The target is a Bacillota protein of the alkyl hydroperoxide reductase / thiol-specific antioxidant / Mal allergen family. Its site combines a hydrophobic helical face, an arginine-rich patch and several nearby loops.

Target sequence: MTTRTGEQGIAPRKIPWDGPRSSLRNARPDSRHDPVPAEPGLLTRLREAWLRLRMPRPGQPAPSFNLPLAGTGDQHLRLEDLRGRPVVLLFFPFAFSPGCCNEIEAFTARYPDFARQRAEVVGISTDSPYALQAWAERYRVPFPLASDYNRRVIRRYGVAISRWGLEQFADRAVFVLDEHGRVHWTWRAPDLGYLPDPAQVLAHLPRPEA

The starting binder, a 76-residue minibinder with three helices: MDEEFKRHARKFYEFFLAFVKALKKKTKNKKKRKKIFREVFSTFYEDFIEDFDEPFSDEQEEIFKKMYKKLLKELD

Modelled complex:
Amino acid sequence: MTTRTGEQGIAPRKIPWDGPRSSLRNARPDSRHDPVPAEPGLLTRLREAWLRLRMPRPGQPAPSFNLPLAGTGDQHLRLEDLRGRPVVLLFFPFAFSPGCCNEIEAFTARYPDFARQRAEVVGISTDSPYALQAWAERYRVPFPLASDYNRRVIRRYGVAISRWGLEQFADRAVFVLDEHGRVHWTWRAPDLGYLPDPAQVLAHLPRPEA
Amino acid sequence: MDEEFKRHARKFYEFFLAFVKALKKKTKNKKKRKKIFREVFSTFYEDFIEDFDEPFSDEQEEIFKKMYKKLLKELD
Repeated sequence: MTTRTGEQGIAPRKIPWDGPRSSLRNARPDSRHDPVPAEPGLLTRLREAWLRLRMPRPGQPAPSFNLPLAGTGDQHLRLEDLRGRPVVLLFFPFAFSPGCCNEIEAFTARYPDFARQRAEVVGISTDSPYALQAWAERYRVPFPLASDYNRRVIRRYGVAISRWGLEQFADRAVFVLDEHGRVHWTWRAPDLGYLPDPAQVLAHLPRPEA
Repeated sequence: MDEEFKRHARKFYEFFLAFVKALKKKTKNKKKRKKIFREVFSTFYEDFIEDFDEPFSDEQEEIFKKMYKKLLKELD
């Protein structure tokens, strides 16, 4: 949601200095007669550029999160609880979409290799915890799926995109974290037609000194 | 001050510095470009503070207040 809260009902957000109020978002009421632009508007392009710049890079701490897990939504996963081992974060657009089904099957098939290296794997999308539960059951996914329904984590990781009239969902991206929660390696699809390769992700797991 | 906050605040400044430079080149009318900057900056700042679990401290807000004033002057 690009803050498209049921439009500016009343009190705009206060800024503590002499800056403009945020009352000009979609300021032209009933301008539905304007031609639909062939490309995303300037604000949409600026927002995606800004979000990509936020993407953490190798060597930086991964943004924290506390997300409900697939299921009834009463169990949560905090990134801090995964300290002590490598972590693979798999961001993906939507449960049950064909590309995501192929991706999840590939990572499920290779999950024993991740487990042998003591790596945690966590899938993250903006689906509800219930949708993720149904998907995990259907595909017998052996690793947790976490719901970023409120979109905060995809924005902090810089992987939020908008396509096909759907706003702020996860791009395909992989973050490999070391045992201290620092980003070790990243991958991001050039477009949504590309899927991450589990073998490549395995090859980039951090290795402890022997 | 939180290292995550500092990192994102620096990226916020870098992004808007690039935006201001491009805006100055594209839009020669000072009033118009300052109006555009104020609107975009306010919108992105409101989104940015919502990404954090706790409200910004006075020190954190002061960083953005100084940033806003500096960037606005660049459009003179």

The target's helical face includes L43, L46, W50 and L53, and its positive charge comes largely from R47, R54, R152, R155 and R156. Every structure and every effect on binding described here was computed, not measured in an experiment. Each design was made from, and compared with, the best one so far, called the working design.

The first design carried V40→A, at a valine in binder helix 2 with no lasting contact to the target. It underperformed in silico, and the model could not place the complex with confidence. Contacts do not explain the loss, though the valine may support the binder's own fold.

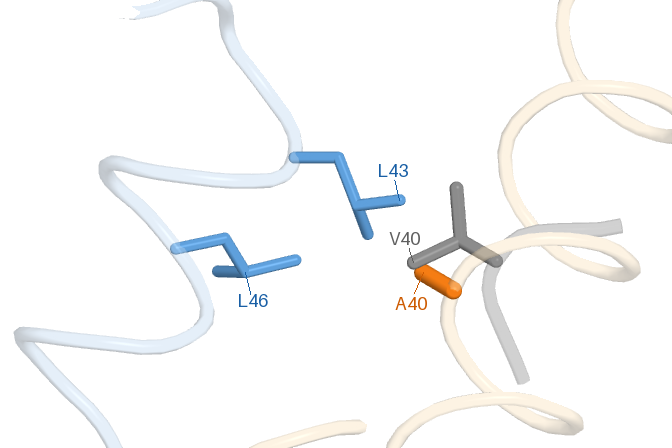
V40→A near target L43 and L46, with the old side chain gray, the new one orange and target residues blue. These views use one predicted model apiece and draw its polar contacts as dashes; the text counts only contacts that most of the models share.

F44→K replaced a helix 2 phenylalanine that nestled among target L43, L46, R47 and W50. The result was a large predicted loss, with no reliable bound arrangement. Lysine probably failed twice over, giving up a broad hydrophobic surface and bringing a positive charge close to the target's R47.

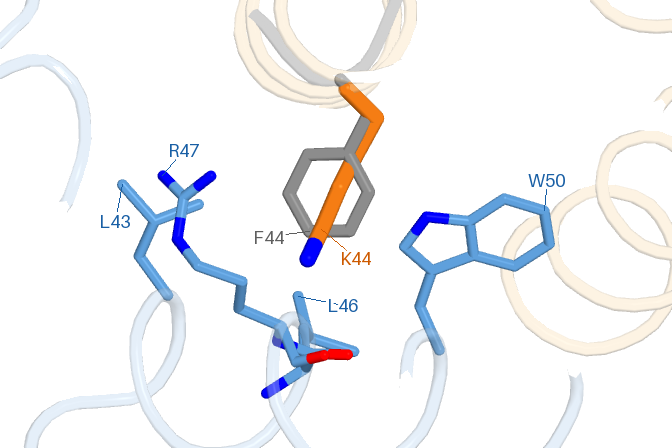
F44→K, laid onto the earlier design's pose, with target L43, L46, R47 and W50.

E46→P changed another helix 2 residue, a glutamate that then made no consistent target contact. This design was far less likely to bind, by the model, and its placement was uncertain. Proline lacks the backbone hydrogen that a helix needs, so it may have distorted the helix that presents binder F44.

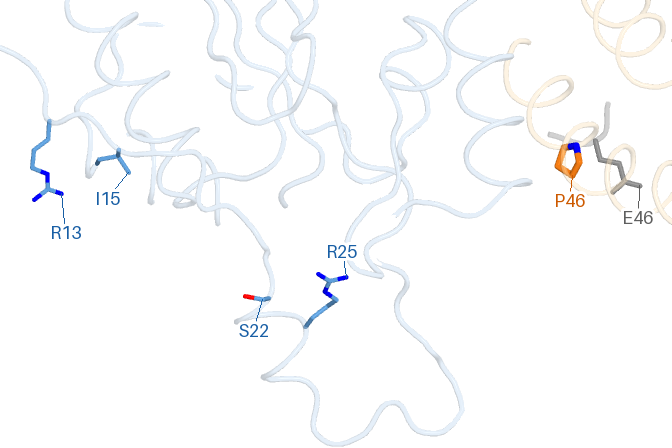
E46→P with target R13, I15, S22 and R25.

In binder helix 1, K11→A shortened a lysine that lay against target W50 and hydrogen-bonded to the backbone of target L53. The mutation was predicted to bind better and entered the working design. Alanine touched L53, while binder R7 gained a hydrogen bond to the backbone of target R54 and a contact with target P56, and binder E3 reached target P61. A small side chain here plausibly let the helix settle more snugly.

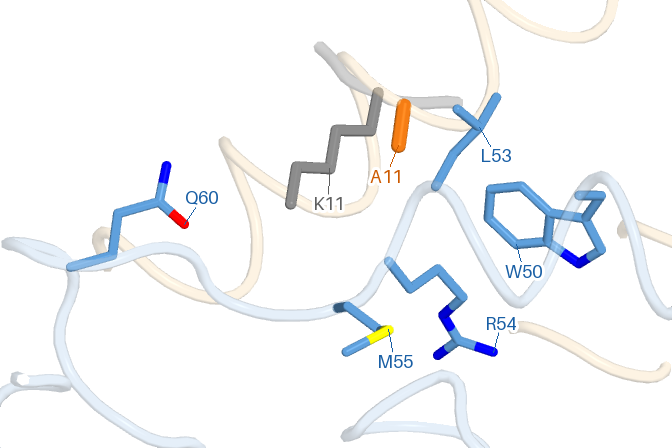
K11→A with target W50, L53, R54, M55 and Q60.

S42→R altered a helix 2 serine that hydrogen-bonded to the backbone of target P20. Predicted binding was essentially unchanged, so the serine stayed. Arginine found no regular partner, the binder moved on the target, and binder K65 left target P16. The serine's hydrogen bond apparently counted for little.

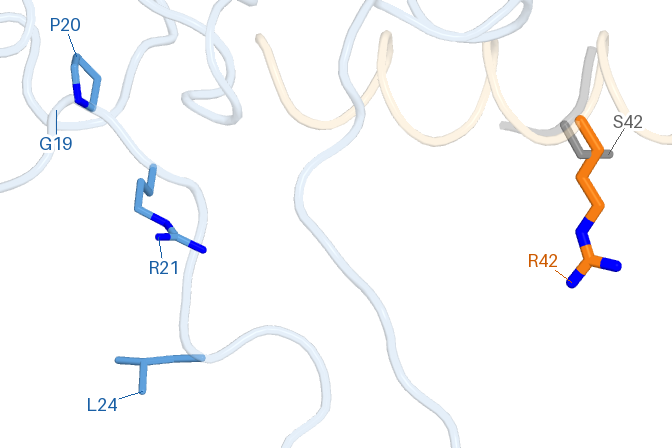
S42→R with target G19, P20, R21 and L24.

Next came I49→E, at a helix 2 isoleucine resting against target R13. It performed about the same in silico and was not kept. Glutamate lay against R13 too, without forming a salt bridge. New contacts, from binder R7, E39 and Y45 to target Q60, L24 and P16 respectively, brought no net benefit.

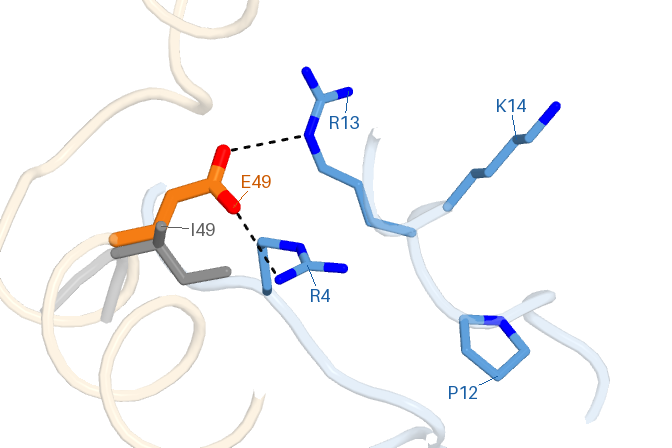
I49→E with target R4, P12, R13 and K14.

S42→K put lysine in place of the serine bonded to the target's P20 backbone. The model found it about as likely to bind as the working design, which was retained. As with arginine, the side chain did not engage the target and the binder repositioned.

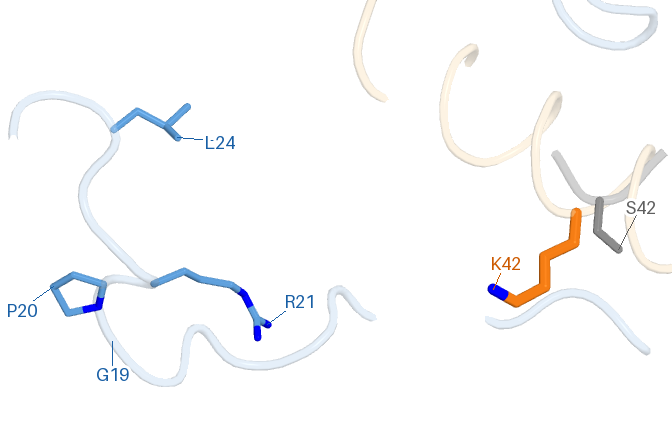
S42→K with target G19, P20, R21 and L24.

F19→M swapped a helix 1 phenylalanine touching target L46 for a flexible hydrophobic residue. It was expected neither to help nor to hurt, and phenylalanine remained. Methionine did not hold the contact, which suggests that this edge of the hydrophobic patch contributed little, perhaps because binder F15 and F44 also covered L46.

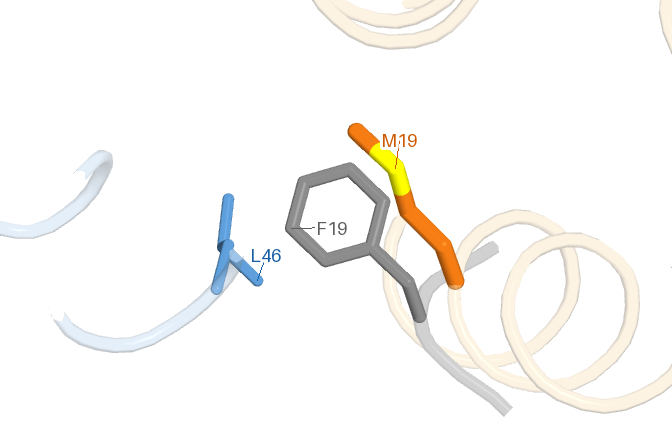
F19→M with target L46.

S42→D tried a negative charge at the serine that bonded to target P20. The prediction again hardly moved, and the mutation was dropped. Aspartate had no stable partner, the binder shifted, and its F48, K65 and Y68 lost touch with target R54, P16 and W17 respectively. With either charge tolerated, position 42 looked peripheral.

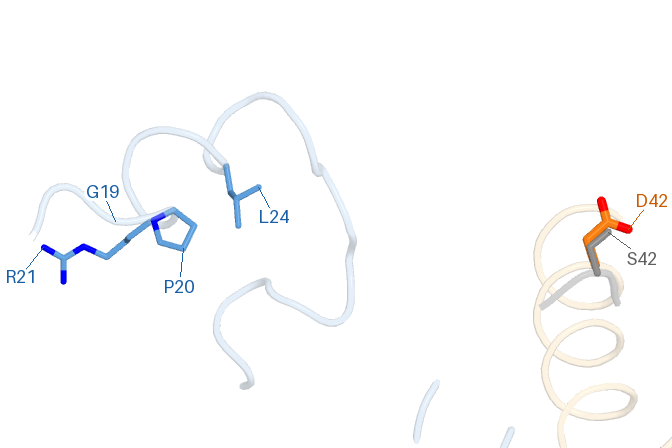
S42→D with target G19, P20, R21 and L24.

R7→E reversed the charge of the helix 1 arginine that hydrogen-bonded to the backbone of target R54 and leaned on target P56. This design was predicted to bind far worse. Glutamate made neither contact, and the binder slid, its E3, E4 and H8 losing their packing against target P61, P63 and R54 respectively. New contacts elsewhere, including a salt bridge from binder D53 to target R156, did not compensate. An acid might seem suited to so positive a site, but a backbone carbonyl needs a hydrogen-bond donor, which probably made arginine an anchor.

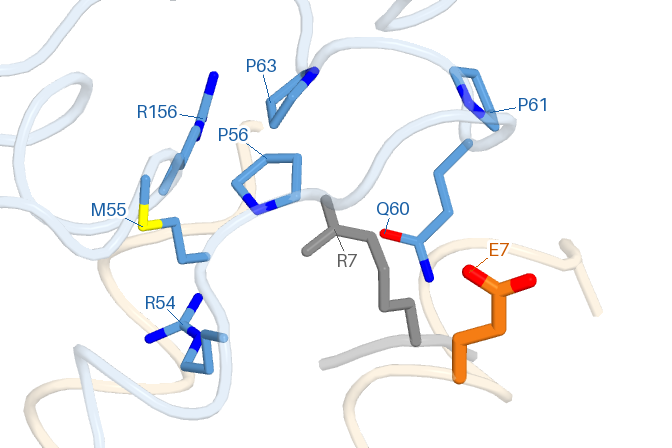
R7→E with target R54, M55, P56, Q60, P61, P63 and R156.

Another charge reversal, E39→K, involved a helix 2 glutamate that only grazed target S23 and L24. There was no appreciable predicted gain or loss, so it was left out. Lysine made no persistent contact, consistent with a position on the rim.

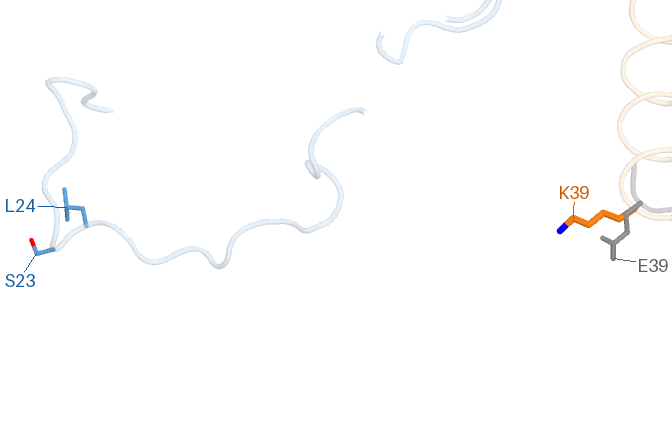
E39→K with target S23 and L24.

H8→Q replaced a helix 1 histidine that hydrogen-bonded to target R54 and lay against both R54 and R156. It outperformed the working design in silico and was carried forward alongside K11→A. Glutamine kept both interactions with R54 and added a hydrogen bond to the backbone of target R156, while binder R7 came to rest against target Q60. The flexible amide, able to donate and accept hydrogen bonds, probably linked these two parts of the target better than a rigid ring.

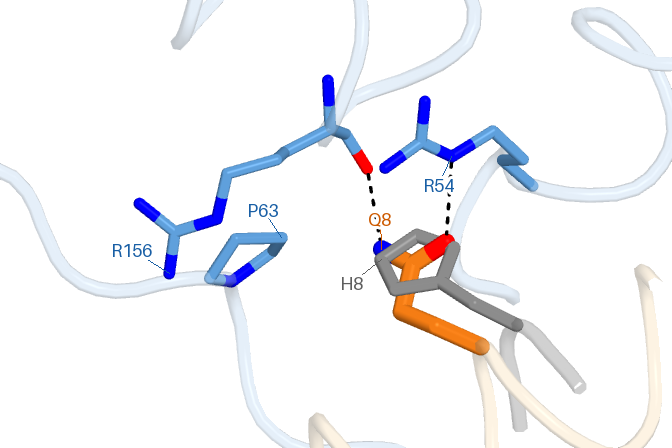
H8→Q with target R54, P63 and R156.

D51→G removed a helix 2 aspartate that formed salt bridges with target R54 and R155 and sat against R155 and R156. The mutation was expected to hurt greatly. Glycine merely brushed target R152 and R156. Binder D47 picked up a salt bridge with R155, but binder E3 lost target P61 and R182, and binder R7 lost P56. The arginine cluster seems to need an acid here, and glycine may also have loosened the helix.

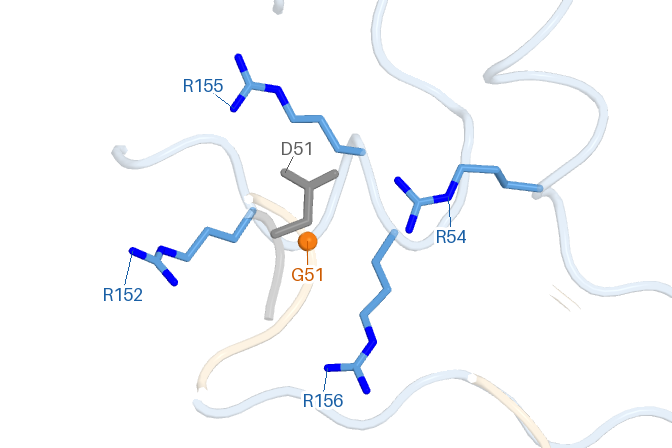
D51→G with target R54, R152, R155 and R156.

V40→A was then tested in the updated working design, where the valine still had no regular target partner. This time the predicted loss was large. Alanine made no contact either, yet the binder moved: its D51 and D53 gained interactions with target R156, while its E3 and E4 lost their salt bridges to target R182 and R156. Both results at this position fit an indirect role in holding the binder's shape.

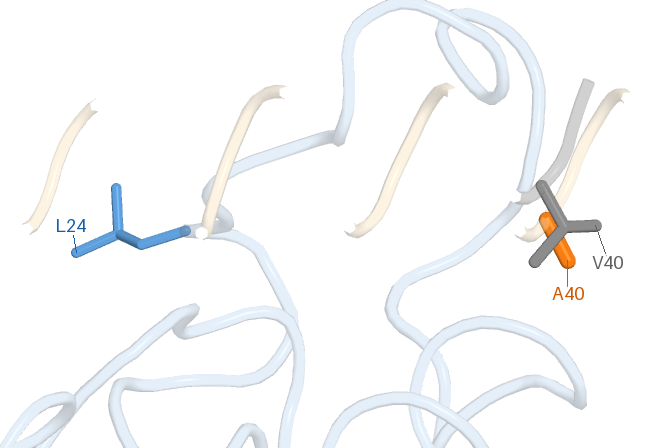
V40→A with target L24.

D51→E lengthened the aspartate that bridged target R54 and R155, keeping its charge. The design was predicted to bind worse, though the loss was smaller than with glycine. Glutamate retained the R54 salt bridge and gained a backbone hydrogen bond with target R156, but only lay against R155, and binder E4 lost its salt bridge to R156. Charge alone was apparently not enough, since aspartate's shorter reach suited the spacing of the arginines.

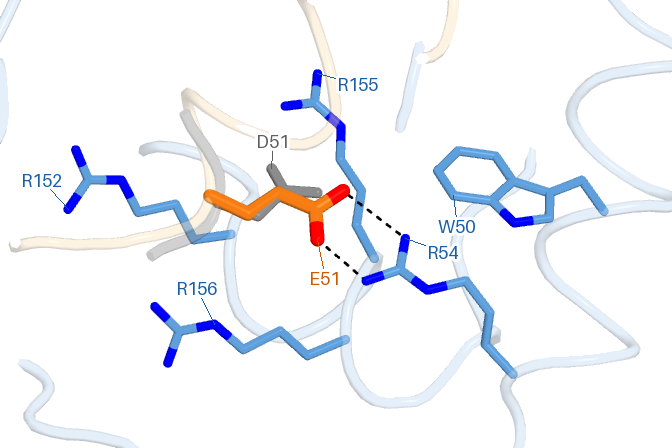
D51→E with target W50, R54, R152, R155 and R156.

D47→W exchanged a helix 2 aspartate, salt-bridged to target R47, for a large aromatic residue. The model rated it more likely to bind, and it joined the working design. Tryptophan spread across target L43, R47 and W50. Binder A11 gained contact with target R54, although binder F15 and F48 lost L53 and R54 respectively. Extending the hydrophobic patch beside binder F44 was probably worth more than an exposed salt bridge.

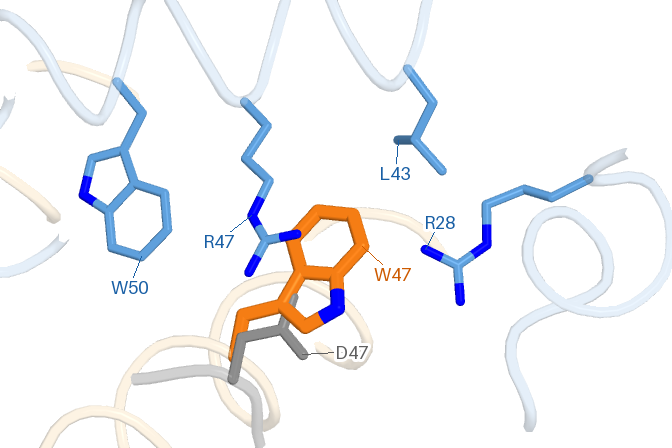
D47→W with target R28, L43, R47 and W50.

A11→W introduced tryptophan in helix 1, where alanine fitted against target L53 and R54. It underperformed by a wide margin in silico. Tryptophan touched the same residues, but the binder was displaced, and its F15, F19 and W47 lost target A49, L46 and W50 respectively. Together with the earlier lysine, this suggests that bulk at position 11 keeps the surfaces from closing.

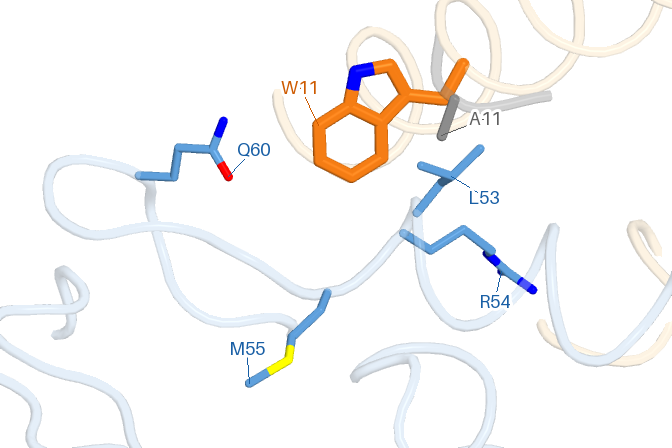
A11→W with target L53, R54, M55 and Q60.

The best design overall combined K11→A, H8→Q and D47→W. It was predicted to bind far better than the starting binder, with a confidently modelled interface.

Its sequence: MDEEFKRQARAFYEFFLAFVKALKKKTKNKKKRKKIFREVFSTFYEWFIEDFDEPFSDEQEEIFKKMYKKLLKELD

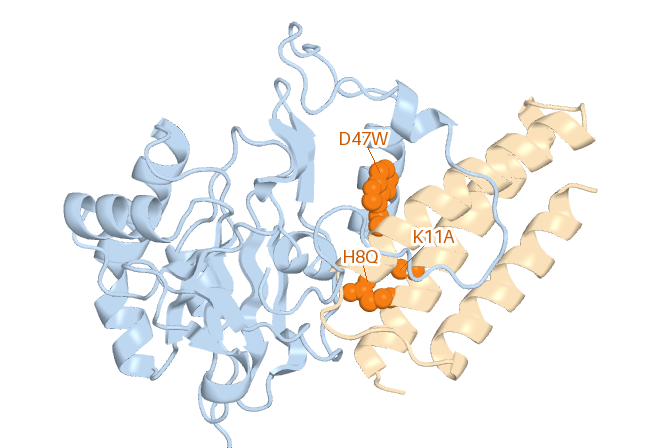
The whole final complex, with the target pale blue, the binder pale orange and side chains that differ from the start as orange spheres.

For this target, the predictions favor aromatic residues at binder positions 44 and 47, covering target L43, R47 and W50, with binder F12, F15 and F48 in support, although those were never varied. They favor aspartate at 51 between target R54 and R155, arginine at 7 to bond with the target's R54 backbone, glutamine at 8 to link target R54 and R156, and a small residue at 11 against target L53. Binder E3, E4, E46 and D53 add modelled salt bridges to the surrounding arginines, while positions 19, 39, 42 and 49 tolerated the changes tried without predicted gain. The predictions argue against bulk at 11, lysine at 44, an acid at 7, proline within helix 2, removing or lengthening the acid at 51, and trimming binder V40, even though it makes no lasting contact with the target.